# Shaping a minibinder to the surface of YscW

The surface we are looking at combines a greasy helix, the exposed edge of a sheet and loops rich in lysine and arginine. It belongs to YscW, a type III secretion lipoprotein chaperone from Cohaesibacter, and a three-helix binder of 63 residues covers it.

Target sequence, possibly a single domain: MTLAYEDLKKADLPIGPFPSPYGSEPEGNLFESLVNSQLHGEVYTSGVVRLPKGAMLELRLLDISLGDCRSVTLSKRTILKAKRLPMRFGIPYDREEIRRAHTYSISGTIHADGRLLYANRTAHLVFTDSNFSFVRLCLTPVD

Starting binder: QLTEKQRKFLEKNLKKFLEIAKKGKTSKEDVKLLNEMNEAFGLQDQDDYEDFLKAYEEVAKNR

The predicted pose of the binder on its target:
């Protein structure tokens, strides 16, 4: 599925996957809802890597204030057809769950055929400065 | 083109999606629904998701 935002912006009716069942322009749009409500980033490794067919990326946003072994999953995103690294991602999260005194991280794993291929080696902290900017998450091979 | 399942999902939830877009904030229930939306519309494929993001980034530059 390929989306052109200019087409979405101009359309009174959906250009799949964005229908308008009421025949009038909505006051907001689903495109912005899907994008603006997420933490954005890129998972990467050394160089460009092609992944096996059916590889799956799983990302988790974690509260690790009590340590990694007592982490709480705030959000999970799965990409079922992960094809190559680097790979862009977004993960939705509840902004009201984020507390100043808490420590948060993002974790990523790549599996294929039930085997773990890549994971982040160490905790990658997020929400640590005034810029909630683009996350760059390094995944390393698991051999 | 939308499948029948995708169309029914949107018809059921369209009002809530529009409310989420309008308010610009998310709740825990909204996060769950957005994840279901991502699954329903095939944004679980890297190529489709990256094309979606490129389209968004183009529009964001023009806002």
């Amino acid at each position: 599925m390929t989306l052109a935002y200019e087409d979405l912006k101009k359309a009174d009716l959906p250009i799949g996957p964005f229908p308008s069942p009421y025949g009038s322009e909505p006051e907001g749009n689903l495109f912005e809802s899907l994008v603006n409500s997420q933490l954005h980033g890129e998972v990467y490794t050394s160089g460009v890597v092609r992944l096996p067919k059916g590889a799956m990326l799983e990302l988790r946003l974690l509260d690790i204030s009590l340590g990694d072994c007592r982490s709480v999953t705030l959000s999970k995103r799965t990409i079922l057809k992960a094809k190559r690294l680097p790979m862009r991602f977004g993960i939705p999260y509840d902004r009201e769950e984020i507390r100043r005194a808490h420590t948060y991280s993002i974790s990523g794993t790549i599996h294929a055929d039930g085997r773990l291929l890549y994971a982040n080696r160490t905790a990658h902290l997020v929400f640590t400065d005034s810029n909630f900017s683009f996350v760059r998450l390094c995944l390393t091979p698991v051999d | 083109q939308l499948t029948e399942k995708q169309r029914k999902f949107l018809e059921k939830n369209l009002k809530k999606f529009l409310e989420i877009a309008k308010k610009g904030k998310t709740s825990k229930e909204d996060v769950k629904l957005l994840n279901e939306m991502n699954e329903a519309f095939g944004l679980q494929d890297q190529d489709d998701y990256e094309d979606f993001l490129k389209a968004y980034e183009e529009v964001a530059k023009n806002r």

The binder's first two helices meet the target around Leu30, Leu34 and Pro92. The following loop runs along target Arg77 to Lys83, and the third helix reaches from Arg84 to Phe31. Every structure and outcome here is a computed prediction, and real binding may differ.

Each mutant changes the binder and is compared with the working design, the best so far.

## 1. Q46D

Q46D is predicted to impair binding severely. At the start of helix 3, binder Gln46 hydrogen-bonds to the target backbone at Lys81, Lys83 and Arg84, and lies against Arg84 and Met87. The mutant cannot be placed reliably. Aspartate's charge might seem to suit these basic neighbours, but it probably lacks the reach and hydrogen-bond donor needed here.

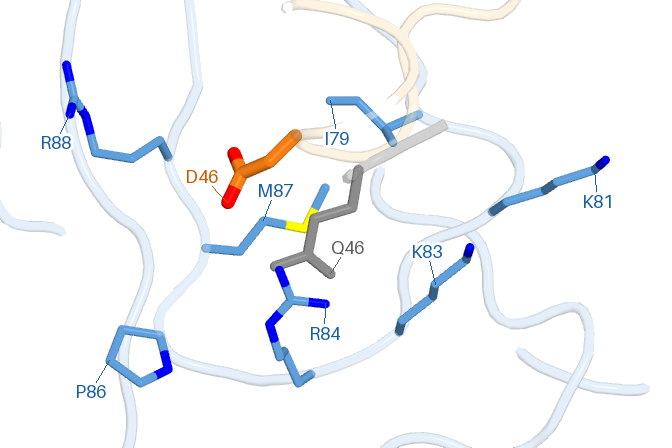
Q46D near target Lys81, Lys83 and Arg84, with the old side chain gray, the new one orange and target residues blue. Throughout, dashed lines are the polar contacts of just the one model drawn; some don't hold up in repeat predictions, and the text doesn't count them.

## 2. G24W

The G24W mutant underperforms in silico. Binder Gly24, in the loop after helix 1, only grazes target Arg95, yet tryptophan leaves the binding mode uncertain. The contacts say little; perhaps the turn needs glycine's flexibility or small size.

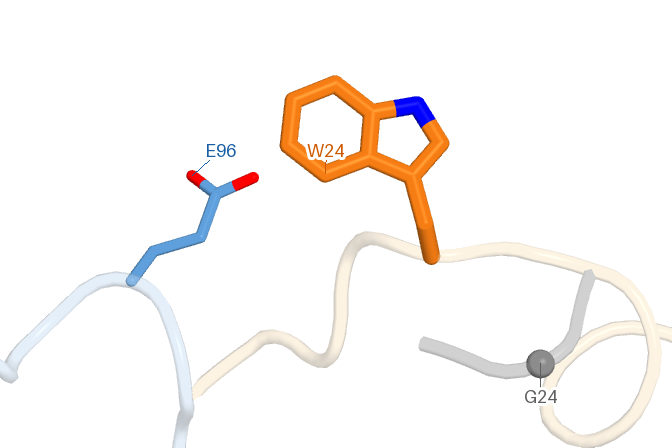
G24W beside target Glu96.

## 3. D45N

With D45N, we expect a weaker binder. The binder's loop residue Asp45 rests on target Lys81 and forms a salt bridge with Lys83. Asparagine keeps the shape without the charge, and no dependable pose emerges, suggesting that this basic patch favors an acid.

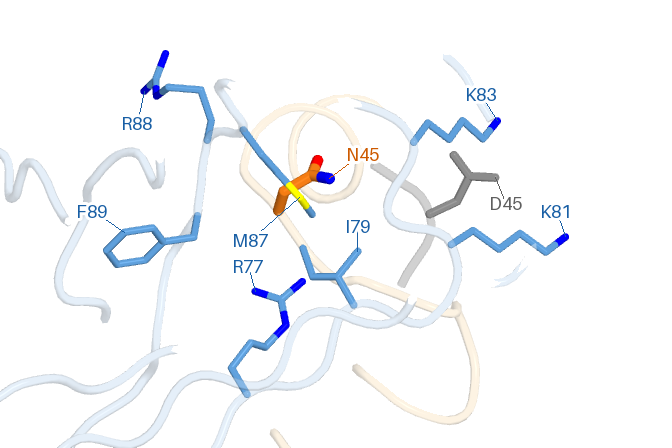
D45N with target Lys81 and Lys83.

## 4. K25P + N38Q

K25P + N38Q outperforms the starting design by a wide margin in silico. Binder Lys25 hardly reached target Arg95, whereas proline lies against target Ser37 and makes a backbone hydrogen bond with Arg95. In helix 2, the longer glutamine keeps asparagine's packing on target Arg77 and adds hydrogen bonds to Arg77 and target Gln38.

The binder shifts. Its Thr26 meets target Glu96, and its Ser27 takes over from Lys28 in bonding to Asp94. Loop stiffening and extra reach may both help, though we cannot divide the credit. This becomes the working design.

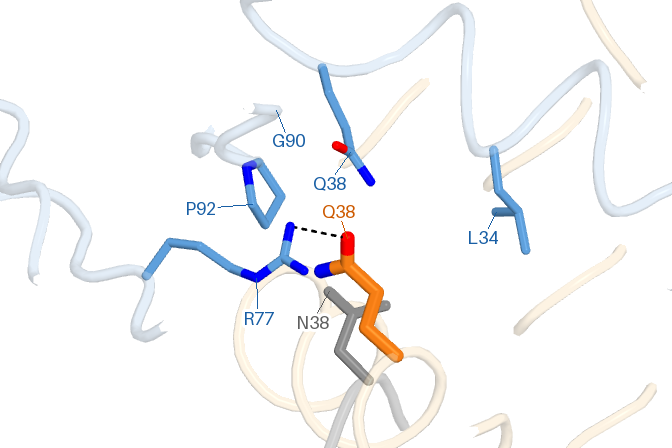
N38Q with target Gln38 and Arg77.

## 5. Q44F

Q44F leaves predicted binding about the same. Like binder Gln44, phenylalanine pairs its backbone with target Leu80 and Lys81 and leans on Leu80, although a hydrogen bond to Thr78 disappears. The main chain seems to do the work in this loop position, and we keep glutamine.

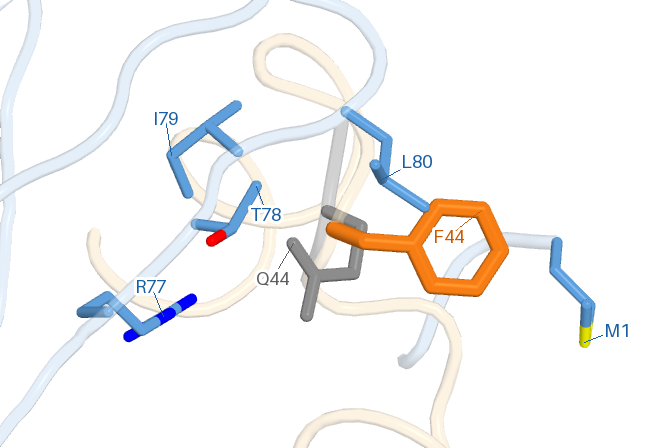
Q44F beside target Thr78 and Leu80.

## 6. A21T + P25R

A21T + P25R is expected to be a far weaker binder. Binder Ala21, in helix 1, touched target Phe18, while Pro25 held the loop against Ser37 and Arg95. The mutant has no trustworthy placement. A branched threonine could disturb the helix, or arginine could loosen the loop.

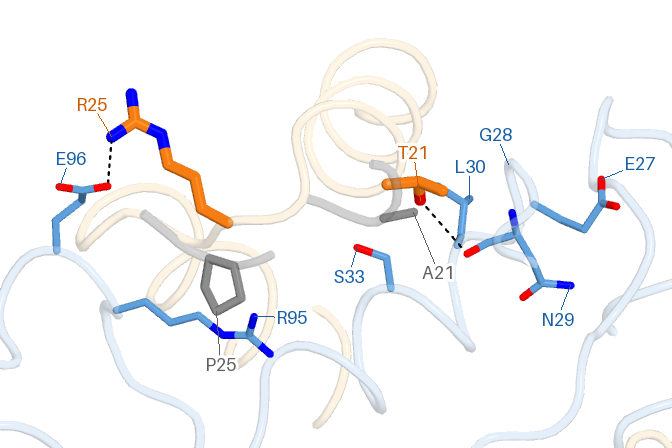
A21T + P25R near target Leu30, Ser33 and Arg95.

## 7. V31S

Predicted binding suffers badly with V31S. Binder Val31 projects from helix 2 onto target Pro92, Tyr93 and Asp94. With serine the pose becomes doubtful, probably because a small polar group cannot replace valine's nonpolar packing.

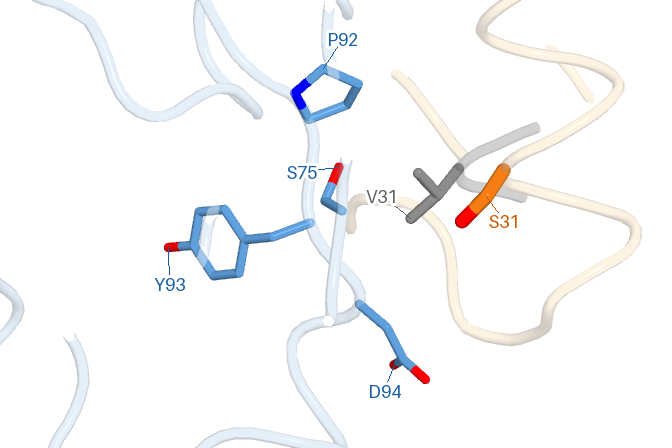
V31S facing target Pro92, Tyr93 and Asp94.

## 8. L18Y + F41I

L18Y + F41I underperforms in silico. In helix 1, tyrosine finds target Ser20, where leucine had no steady partner. In helix 2, isoleucine trades phenylalanine's packing on target Leu3 and Phe31 for Leu13. The binder moves, and its Met37 also leaves Phe31. Poorer coverage of that ring may be the cost, though neither mutation is tested alone.

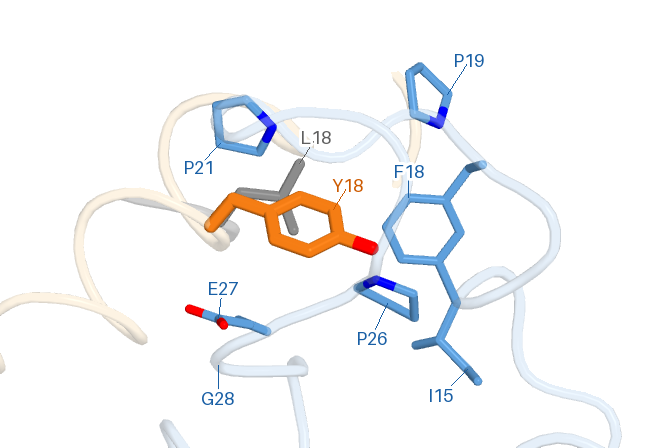
L18Y near target Phe18, Pro19 and Pro21.

## 9. L53T

L53T makes no clear difference in silico. Binder Leu53, in helix 3, touches target Val35 and Arg88; the shorter threonine holds neither, and the pose shifts. That packing appears dispensable, but leucine stays.

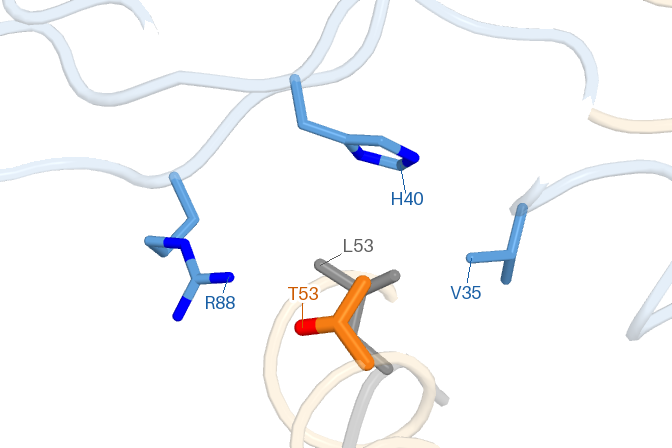
L53T with target Val35 and Arg88.

## 10. V59L

V59L is predicted to improve binding. Late in helix 3, binder Val59 merely brushes target Glu32, while leucine reaches the ring of target Tyr5. Binder Ala55 also settles on Tyr5, and binder Asp48 hydrogen-bonds to target Thr2. A longer, helix-friendly side chain plausibly seats this end better, and we carry it forward.

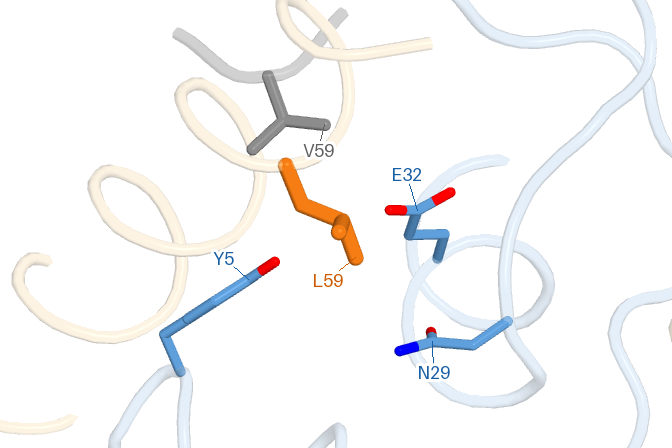
V59L with target Tyr5 and Glu32.

## 11. G24W + D45Q

G24W + D45Q falls far behind the working design in silico. Tryptophan again replaces the binder's loop glycine near target Arg95, and glutamine removes the charge facing target Lys83. No convincing complex results. This fits the earlier losses at both positions, without revealing each one's share.

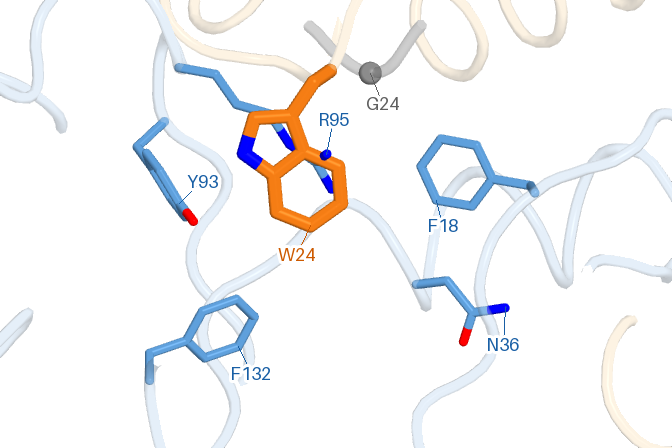
G24W near target Tyr93 and Arg95.

## 12. Y56L

Y56L is expected to give a stronger binder. Tyrosine in helix 3 lay against target Glu32 and Val35; leucine keeps both and adds Leu8 and Phe31. The smaller side chain apparently fits this hydrophobic patch better. Elsewhere, binder Ile20 meets target Leu34, and binder Pro25 moves from target Ser37 to Tyr93. Leu56 joins the working design.

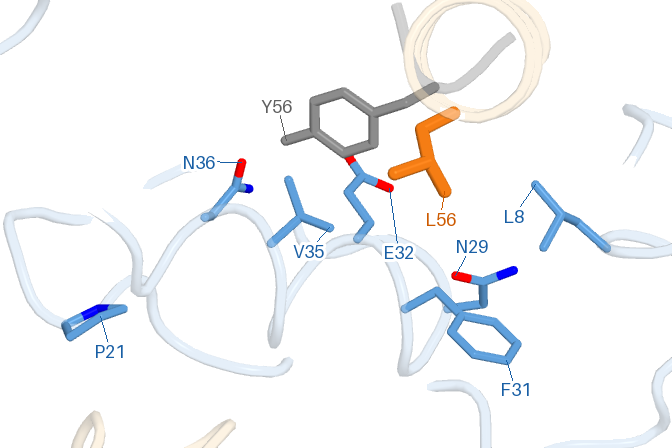
Y56L among target Leu8, Phe31, Glu32 and Val35.

## 13. Q44R

Predicted binding is essentially unchanged by Q44R. Arginine keeps the packing and backbone bond with target Leu80, but loses the bond to Lys81. Binder Asp45 also loses its salt bridge to target Lys83, so that bridge alone may not explain the preference for aspartate. We retain Gln44.

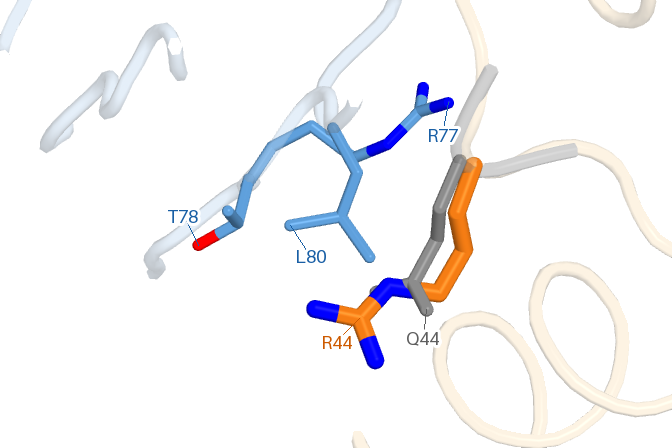
Q44R beside target Arg77, Thr78 and Leu80.

## 14. S27Y

S27Y is predicted to weaken binding sharply. The binder's loop residue Ser27 has a backbone hydrogen bond with target Asp94, which tyrosine scarcely touches. The pose shifts, separating binder Thr26 from target Glu96 and breaking binder Leu43's bond to target Arg77. The ring is probably too bulky for such a close approach.

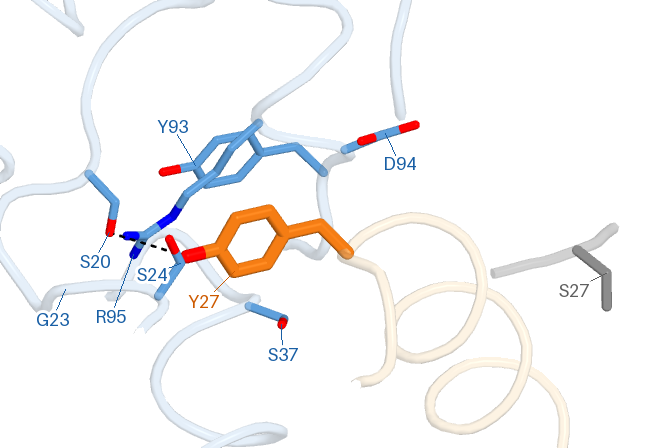
S27Y near target Tyr93, Asp94 and Arg95.

## 15. Q44S + E50D

Q44S + E50D performs on a par with the working design in silico and is not adopted. Serine preserves the backbone bonds to target Leu80 and Lys81. In helix 3, aspartate keeps glutamate's salt bridge to target Arg84 but no longer reaches Arg88, so the charge may matter more than the length.

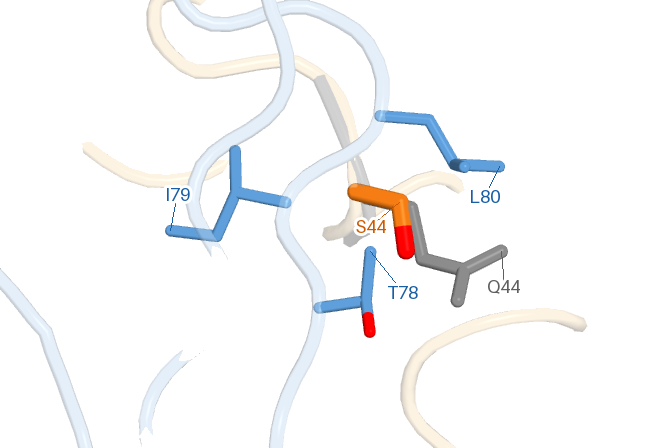
Q44S beside target Thr78, Ile79 and Leu80.

## 16. P25A

With P25A, we expect a much weaker binder. Binder Pro25 rests on target Tyr93 and shares a backbone bond with Arg95; alanine leaves the pose unresolved. This mutation isolates the proline, whose ring probably supplies both packing and a preformed loop.

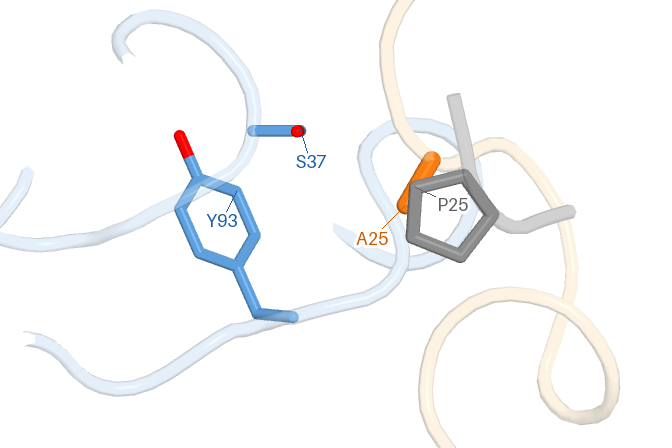
P25A with target Ser37 and Tyr93.

## 17. Q46L + A60V

Q46L + A60V underperforms heavily in silico, with no reliable pose. Leucine lacks the amide that binder Gln46 offers the target backbone at Lys83 and Arg84. Binder Ala60, late in helix 3, only skimmed target Glu32. Given Q46D, the lost glutamine is the likelier cause, though valine may contribute.

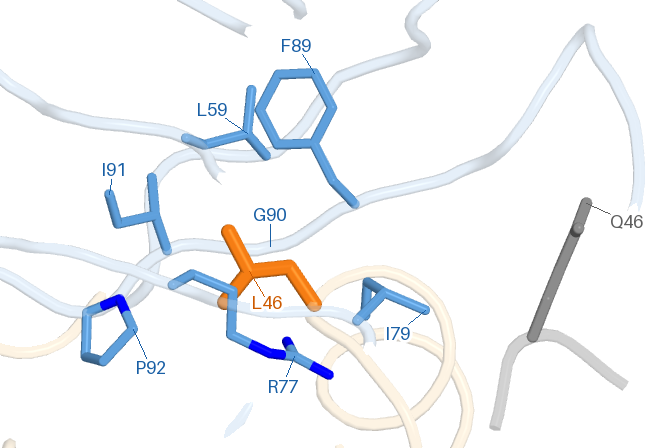
Q46L near target Ile79, Phe89 and Gly90.

## 18. L43Y + F52L

L43Y + F52L is predicted to bind about as well as the working design. In the loop, tyrosine keeps the backbone bond to target Arg77 and adds packing on Leu3. In helix 3, leucine exchanges phenylalanine's contacts with target Leu3, Phe31 and Val35 for Leu8, and binder Leu56 leaves Phe31. Gains and losses may cancel, and neither mutation is kept.

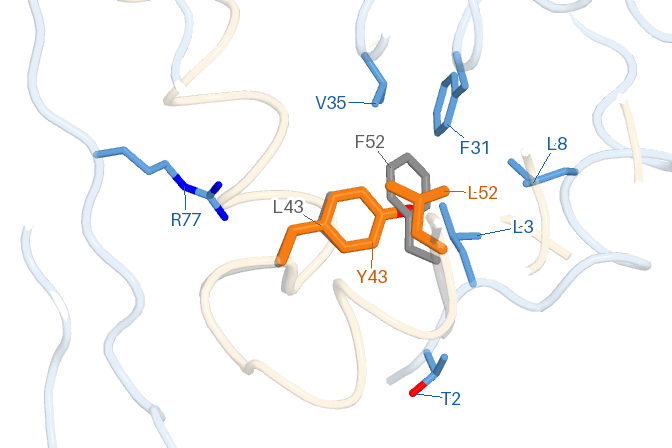
L43Y + F52L with target Leu3, Leu8, Phe31 and Arg77.

## What the target asks of a binder

The best design carries K25P + N38Q + Y56L + V59L. Its interface is modelled confidently, and it far outperforms the start in silico.

Final binder: QLTEKQRKFLEKNLKKFLEIAKKGPTSKEDVKLLNEMQEAFGLQDQDDYEDFLKALEELAKNR

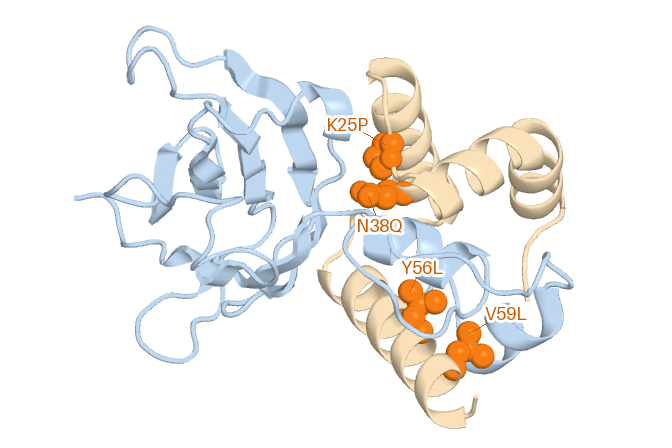
The final complex, with the target pale blue, the binder pale orange and side chains that differ from the start as orange spheres.

Against target Pro92 to Glu96, the predictions favor a compact binder loop with Gly24, Pro25 and Ser27, followed by nonpolar Val31. Along the target's basic stretch, they favor binder Gln46 for hydrogen bonds, with acids at 45 and 50 facing Lys83 and Arg84. Binder Gln38 suits target Arg77, although its own contribution is not isolated.

On the hydrophobic side, the predictions favor leucines at binder positions 56 and 59, covering target Leu8, Phe31, Val35 and Tyr5, with Phe41 probably helping. Position 44 tolerates varied side chains, and 53 accepts threonine. The changes to avoid, by these predictions, are bulky rings at 24 or 27, a small polar residue at 31, a neutral amide at 45, and replacement of Pro25 or Gln46.